Side-chain replacements in a nanobody against a SnoaL-like protein

The target was a SnoaL-like domain-containing protein from Actinomycetes: MSENKRTVERYLDGFRKNDHAQILSCLTDDITWTVYGAFKLSGKQAYDEAIDGPGFIQPPTLDLVRMVEQDDVIMAELTGEARRTDGSVMRMSMAEVFVMRGGLIAERRAWVIELKENDHR

The starting binder was a nanobody of 119 residues: EVQLLESGGGEVQPGGSLRLSCAASGFDFGNALISWYRQAPGKQREWVSVIVEWGGTDYAESVKGRFTISRDNAKNTLYLQMSSLRAEDTAVYYCAKIVINSNLYHIYWGQGTLVTVKP

The predicted pose of the binder on its target:
Amino acid sequence: MSENKRTVERYLDGFRKNDHAQILSCLTDDITWTVYGAFKLSGKQAYDEAIDGPGFIQPPTLDLVRMVEQDDVIMAELTGEARRTDGSVMRMSMAEVFVMRGGLIAERRAWVIELKENDHR
Amino acid sequence: EVQLLESGGGEVQPGGSLRLSCAASGFDFGNALISWYRQAPGKQREWVSVIVEWGGTDYAESVKGRFTISRDNAKNTLYLQMSSLRAEDTAVYYCAKIVINSNLYHIYWGQGTLVTVKP
């Protein structure tokens, strides 16, 4: 497994543990995070705030389906599930692009699609 | 309950300026991630700018250098100072509270305020 893939795996493991230090150690200082259609954030300080923001009862599950790498870019397919504080369940399918620099994540671009009750599993 | 009420929209000539305001209540405004979005006629709503707890800001490329987001925590008010306005800036502008956890997010929307840049 490449160094870059190991970094992304360590980053994802950090979310499963809710380990802020582990997540942030995988990022460059100038990290950018875009969720298309939703928001853009820059820097580790903004990123740290976004790791476990309120509104969800438990940390969401994130299941890595696959990663592919070309040059300094990793594309990851994920699925996930979360419960909101109102008790509703959010299911999603996600595609993420990680642009790597020096073995760290420098850019994260994500497409996050909420799955409706009758959507493909 | 989260409440967000935008004001300050109106008609302006190209190259003009406007300042939008968003009165917020029902949450801890000073610790919230607050943003502006806009929706032009016939298009999908798009992100414009965000401000984080400690004052860090970010902007969509199309508005960078022309728009400035700010907030006044004592008044629970978010602002968008818009300058050098262009026809493509015509849109309904929305104030929003963003809650993020990992890859997940939820957006609480305001009612919107219309900005029209006249030809």

The site combined target strands with a helix and loop running from Gln45 to Phe56. The binder's CDR3 reached among hydrophobic target residues such as Phe15, Trp33 and Met92, while CDR1, CDR2 and part of the framework lay along the stretch from Ala38 to Glu49.

Every structure here, and every gain, loss or tie, was computed rather than measured. Each mutant was built on the best design so far, which we will call the parent. Numbering is sequential along each chain and follows no antibody scheme.

1. Following W54S and Y105P, the binder was predicted to bind more weakly. In the parent, Trp54 of CDR2 lay against the target's Gln45 and Glu49, and Tyr105 of CDR3 against Val35, Ala38, Phe39 and Val112. The mutant could not be placed reliably, and with two aromatic side chains removed together, we cannot apportion the loss.

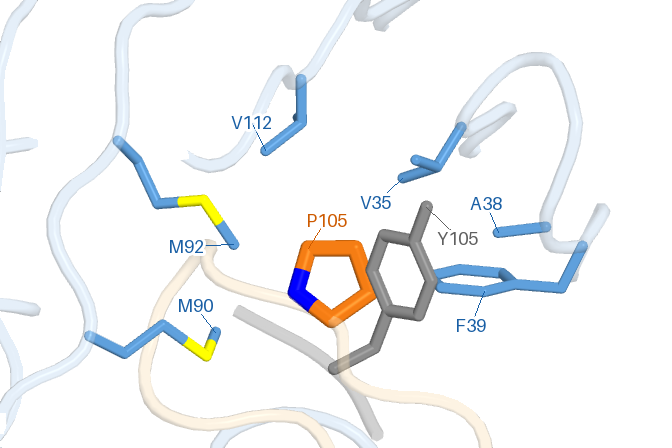
Y105P, with the old side chain gray, the new one orange, and target residues including Val35, Ala38, Phe39 and Val112 blue. Throughout, dashed lines are the polar contacts of just the one model drawn; the description keeps to bonds found in a majority of the models.

2. With V50D and Y105W, the binder was expected to bind less tightly. Its Val50 had rested on the target's Leu41, and no dependable model of the new contacts emerged. A charge beside that leucine may have been costly, or tryptophan may have fitted the tyrosine's space poorly.

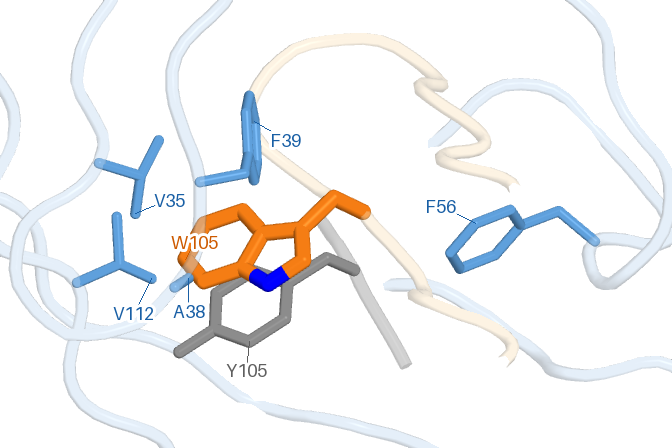
Y105W beside the target's Val35, Ala38, Phe39, Phe56 and Val112.

3. L104R: predicted binding deteriorated sharply against the parent. The binder's Leu104 had been surrounded by the target's Phe56, Pro60, Ala82, Met90 and Met92. The mutant's pose was uncertain, but such a greasy pocket would probably offer little compensation for stripping water from arginine.

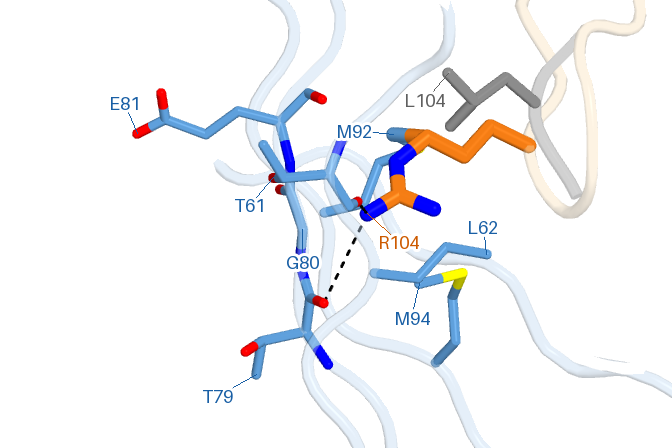
L104R with target residues including Leu62, Glu81, Met92 and Met94.

4. Following Y105L, the binder was predicted to hold the target far more weakly, and no trustworthy pose was found. This time Tyr105 was replaced alone. Leucine is also hydrophobic, so the target patch around Val35 and Phe39 seemed to need something more particular, perhaps the reach and flat face of the tyrosine ring.

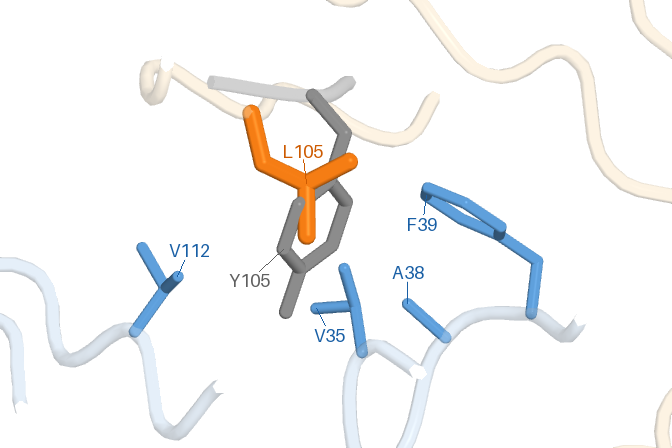
Y105L beside the target's Val35, Ala38, Phe39 and Val112.

5. With V52D, the binder was expected to bind less tightly. Its Val52 had only grazed the target's Leu41, Ala46 and Glu49, so there was little packing to lose. The aspartate could not be located with confidence, but repulsion from Glu49 is a plausible cause.

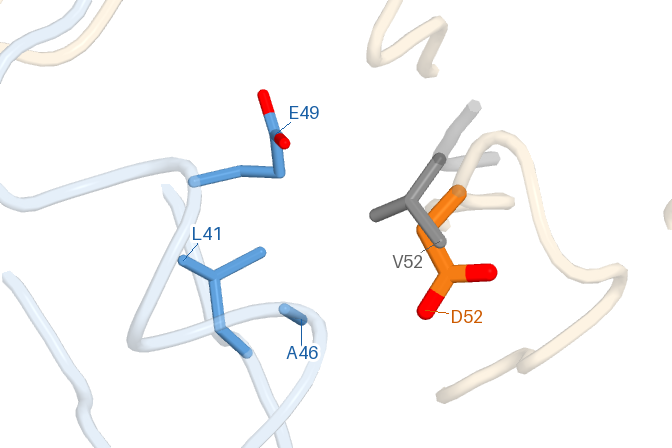
V52D near the target's Leu41, Ala46 and Glu49.

6. N101P with N103F: computed binding fell below the parent's. The binder's Asn101 had touched the target's Asp52 and Phe56 and hydrogen-bonded to the Gly53 backbone, while Asn103 had touched Met94 and hydrogen-bonded to Glu96 and Arg108. Neither new side chain could make such bonds, and proline also constrains a loop. The pose was unresolved, and either replacement might have been responsible.

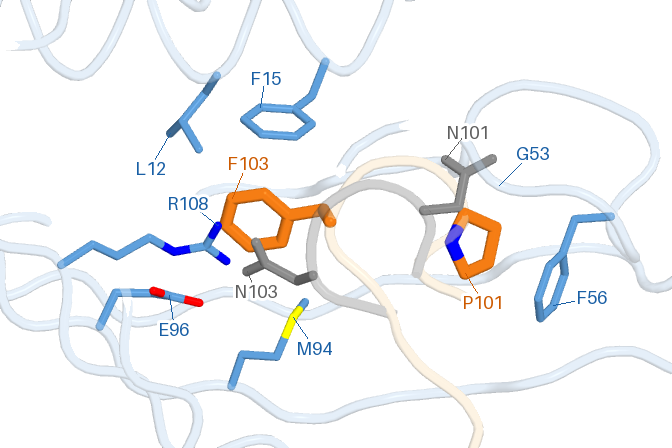
N101P and N103F with target residues including Phe15, Gly53, Phe56, Glu96 and Arg108.

7. Following L33H, the binder was predicted to bind much more weakly. Leu33, in CDR1, had leaned on the target's Leu41. There was no reliable structure to inspect, but a polar ring may have been poorly tolerated at this hydrophobic contact.

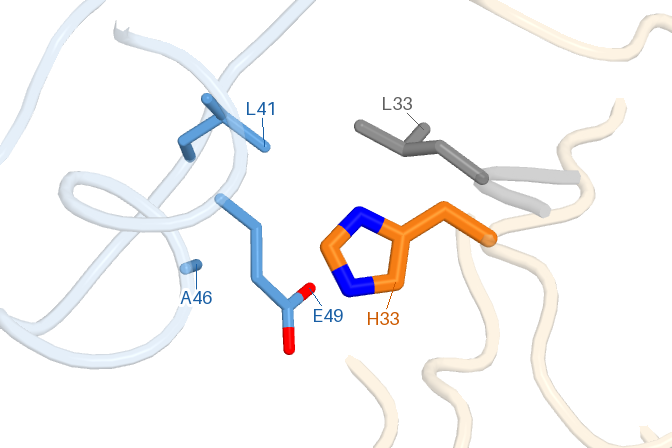
L33H near the target's Leu41, Ala46 and Glu49.

8. With S102W, the binder was expected to bind about as tightly as before. Tryptophan kept serine's contact with the target's Phe15 and its backbone hydrogen bonds to Ala50 and Ile51, and also reached Pro60, Leu62, Met92 and Met94. The contacts do not explain why this extra packing brought no gain. The starting design remained the parent.

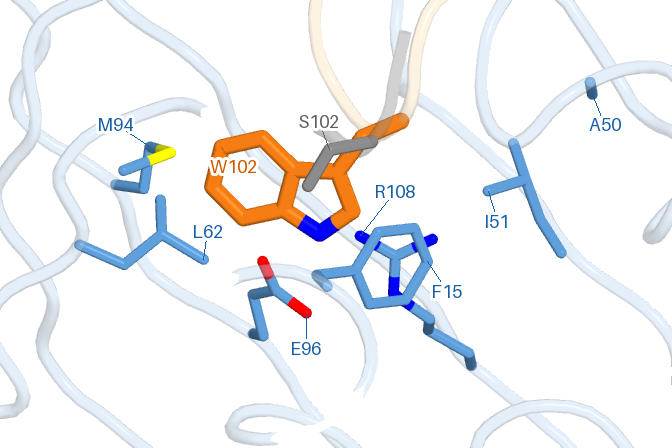
S102W with target residues including Phe15, Ala50, Ile51, Leu62 and Met94.

9. H106E: predicted binding improved over the parent. The binder's His106 had scarcely reached the target's Arg84, whereas glutamate formed a salt bridge with it and lay against Met90. The complementary charge probably supplied the gain, although CDR2 also picked up contacts with the target's Leu41 and Glu49. This mutant became the parent.

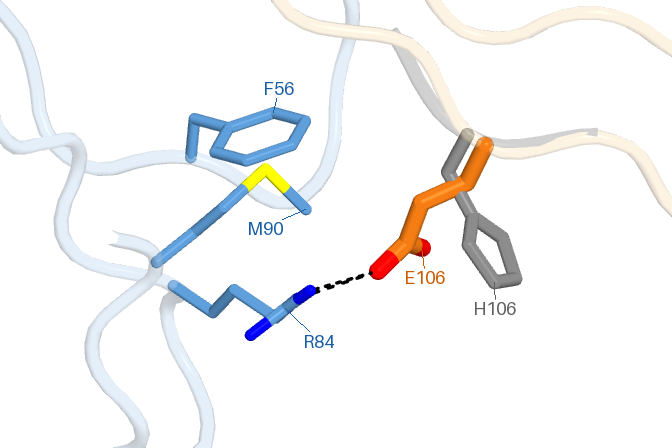
H106E beside the target's Phe56, Arg84 and Met90.

10. Following E53I, the binder was predicted to bind far more strongly. Its Glu53 had held a negative charge close to the target's Glu49. Isoleucine kept the backbone hydrogen bond to that residue and packed against it, so a repulsion had apparently given way to a favorable contact. CDR3 also gained contacts with the target's Ala50 and Asp52, and the replacement was carried forward.

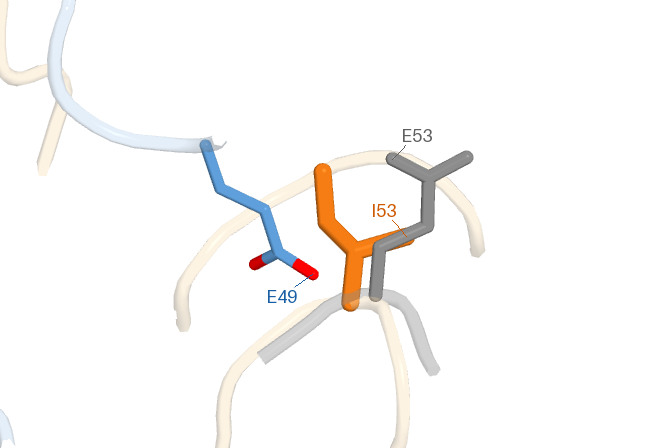
E53I beside the target's Glu49.

11. With N103S, the binder was expected to bind about as tightly as the parent. Serine no longer touched the target's Leu62, but it still met Met94 and hydrogen-bonded to Glu96 and Arg108. One small polar residue seemed to stand in for another, and the parent was retained.

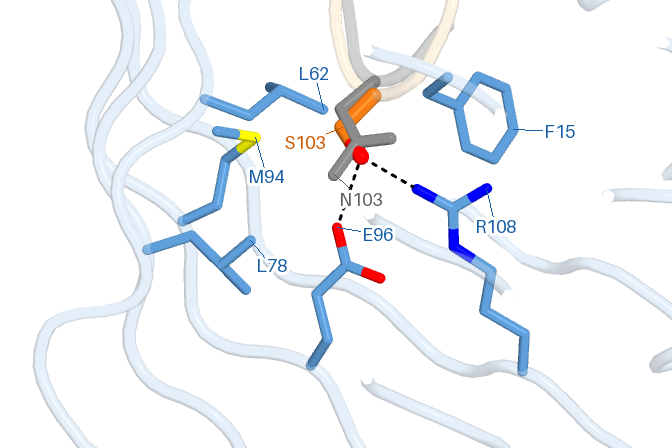
N103S with target residues including Leu62, Met94, Glu96 and Arg108.

12. I100V: computed binding held roughly steady. Like isoleucine, valine sat against the target's Trp33, Phe39 and Ala50 and shared a backbone hydrogen bond with Gly53. Isoleucine's extra carbon appeared to matter little, and the replacement was not adopted.

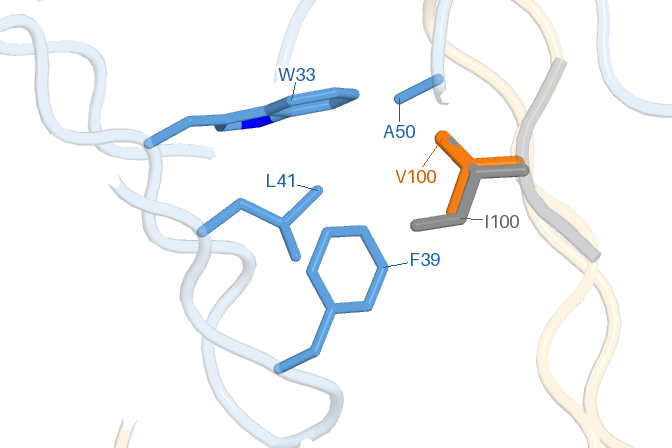
I100V beside the target's Trp33, Phe39, Leu41 and Ala50.

13. Following W54A and N103F, the binder was predicted to bind more strongly. Its Ala54 preserved the contact with the target's Gln45 and the backbone hydrogen bond to Glu49. Phe103 gave up hydrogen bonds to the target's Glu96 and Arg108 but packed against both, kept Leu62 and Met94, and added Leu12, Phe15 and Leu78. Filling that largely hydrophobic pocket is an attractive explanation, though neither replacement was tested alone. Since mutant 6 also carried N103F, its loss may have reflected the proline or the different parent. Both replacements were kept.

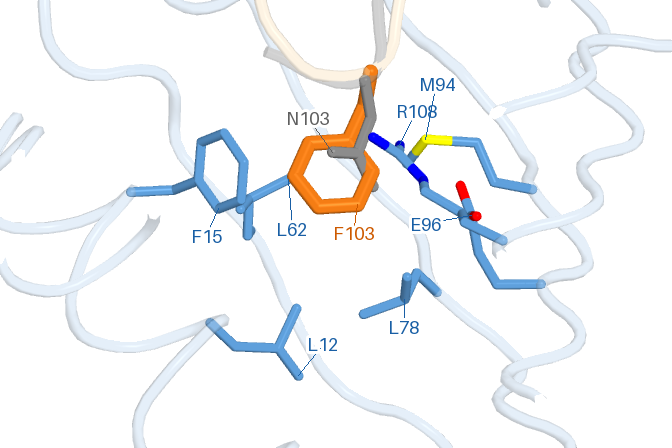
N103F among the target's Leu12, Phe15, Leu62, Leu78, Met94, Glu96 and Arg108.

14. With L33M, the binder was expected to bind about as tightly as before. Methionine traded the contact with the target's Leu41 for contacts with Glu49 and Ala50. Set beside the histidine result, this suggested that a nonpolar side chain mattered more than its exact partner. Leucine stayed.

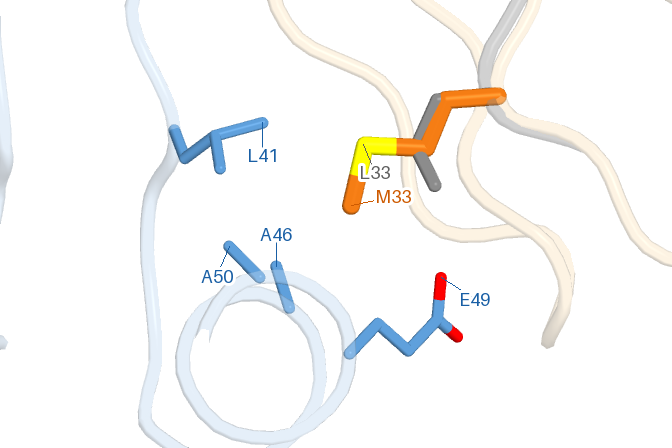
L33M near the target's Leu41, Ala46, Glu49 and Ala50.

15. V52T: predicted binding stayed about level with the parent's. The binder's Val52 by now rested on the target's Ala46 and Glu49, which threonine only brushed, and the mutant's Phe103 also shifted its contacts. A neutral polar group was thus tolerated where aspartate, in an earlier parent, had not been, consistent with charge being the problem. The parent was unchanged.

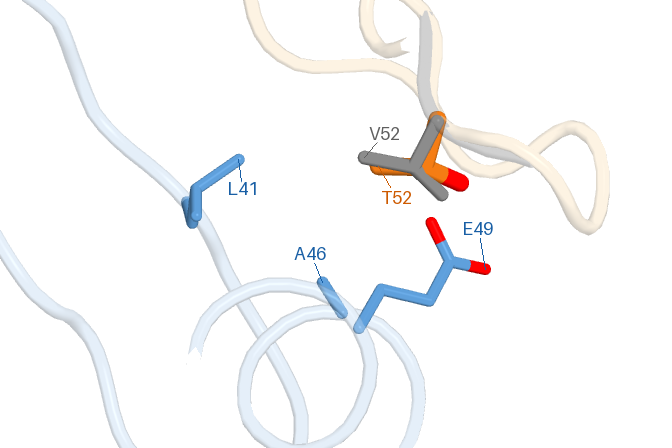
V52T near the target's Leu41, Ala46 and Glu49.

16. Following I98W, the binder was predicted to bind far more weakly. Tryptophan kept the contact with the target's Phe39 and added Leu41, and CDR3 gained other contacts too. However, the binder's Trp47 lost its hold on Ala38 and Phe39, and its Val52 left Ala46. The bulky ring may have pushed neighboring parts of the interface apart, and it was not kept.

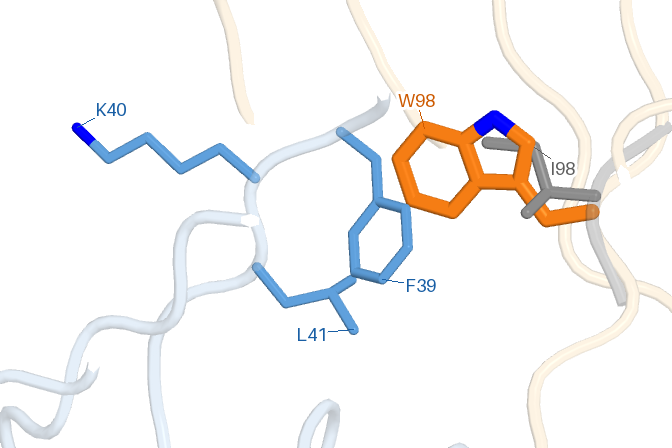
I98W beside the target's Phe39, Lys40 and Leu41.

The best design overall was mutant 13, which carried E53I, W54A, N103F and H106E and was predicted to bind far better than the start, with a confidently modelled interface: EVQLLESGGGEVQPGGSLRLSCAASGFDFGNALISWYRQAPGKQREWVSVIVIAGGTDYAESVKGRFTISRDNAKNTLYLQMSSLRAEDTAVYYCAKIVINSFLYEIYWGQGTLVTVKP

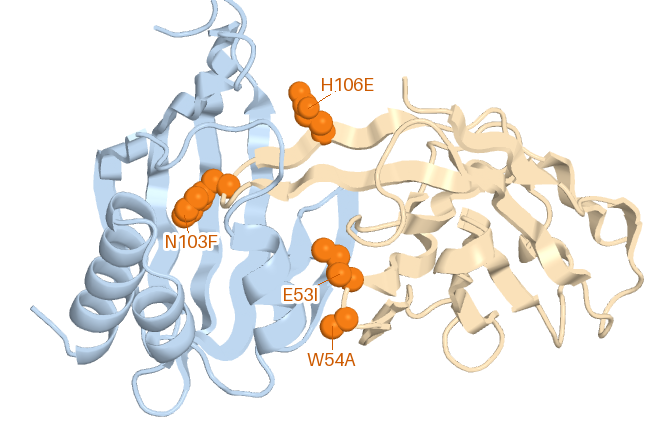
The final complex, with the target pale blue, the binder pale orange and the side chains that differ from the start as orange spheres.

So what did this target want? The predictions favored a CDR3 with hydrophobic side chains matched to their spaces: isoleucine over tryptophan at 98, isoleucine or valine at 100, leucine at 104 and tyrosine at 105. Backbone hydrogen bonds from binder positions 100 and 102 tied that loop to the target's Ala50, Ile51 and Gly53. Phenylalanine at 103 was favored in company with alanine at 54, and glutamate at 106 complemented the target's Arg84.

Outside CDR3, the predictions favored leucine or methionine at binder position 33, a small neutral residue at 52 and isoleucine at 53, while the binder's Tyr37, Trp47, Val50 and Asp58 lined the target strand from Ala38 to Ser42. They argued against acidic residues near the target's Glu49 and, on the binder, against histidine at 33, arginine at 104, leucine at 105 and great bulk at 98. Additional contacts alone did not guarantee better predicted binding.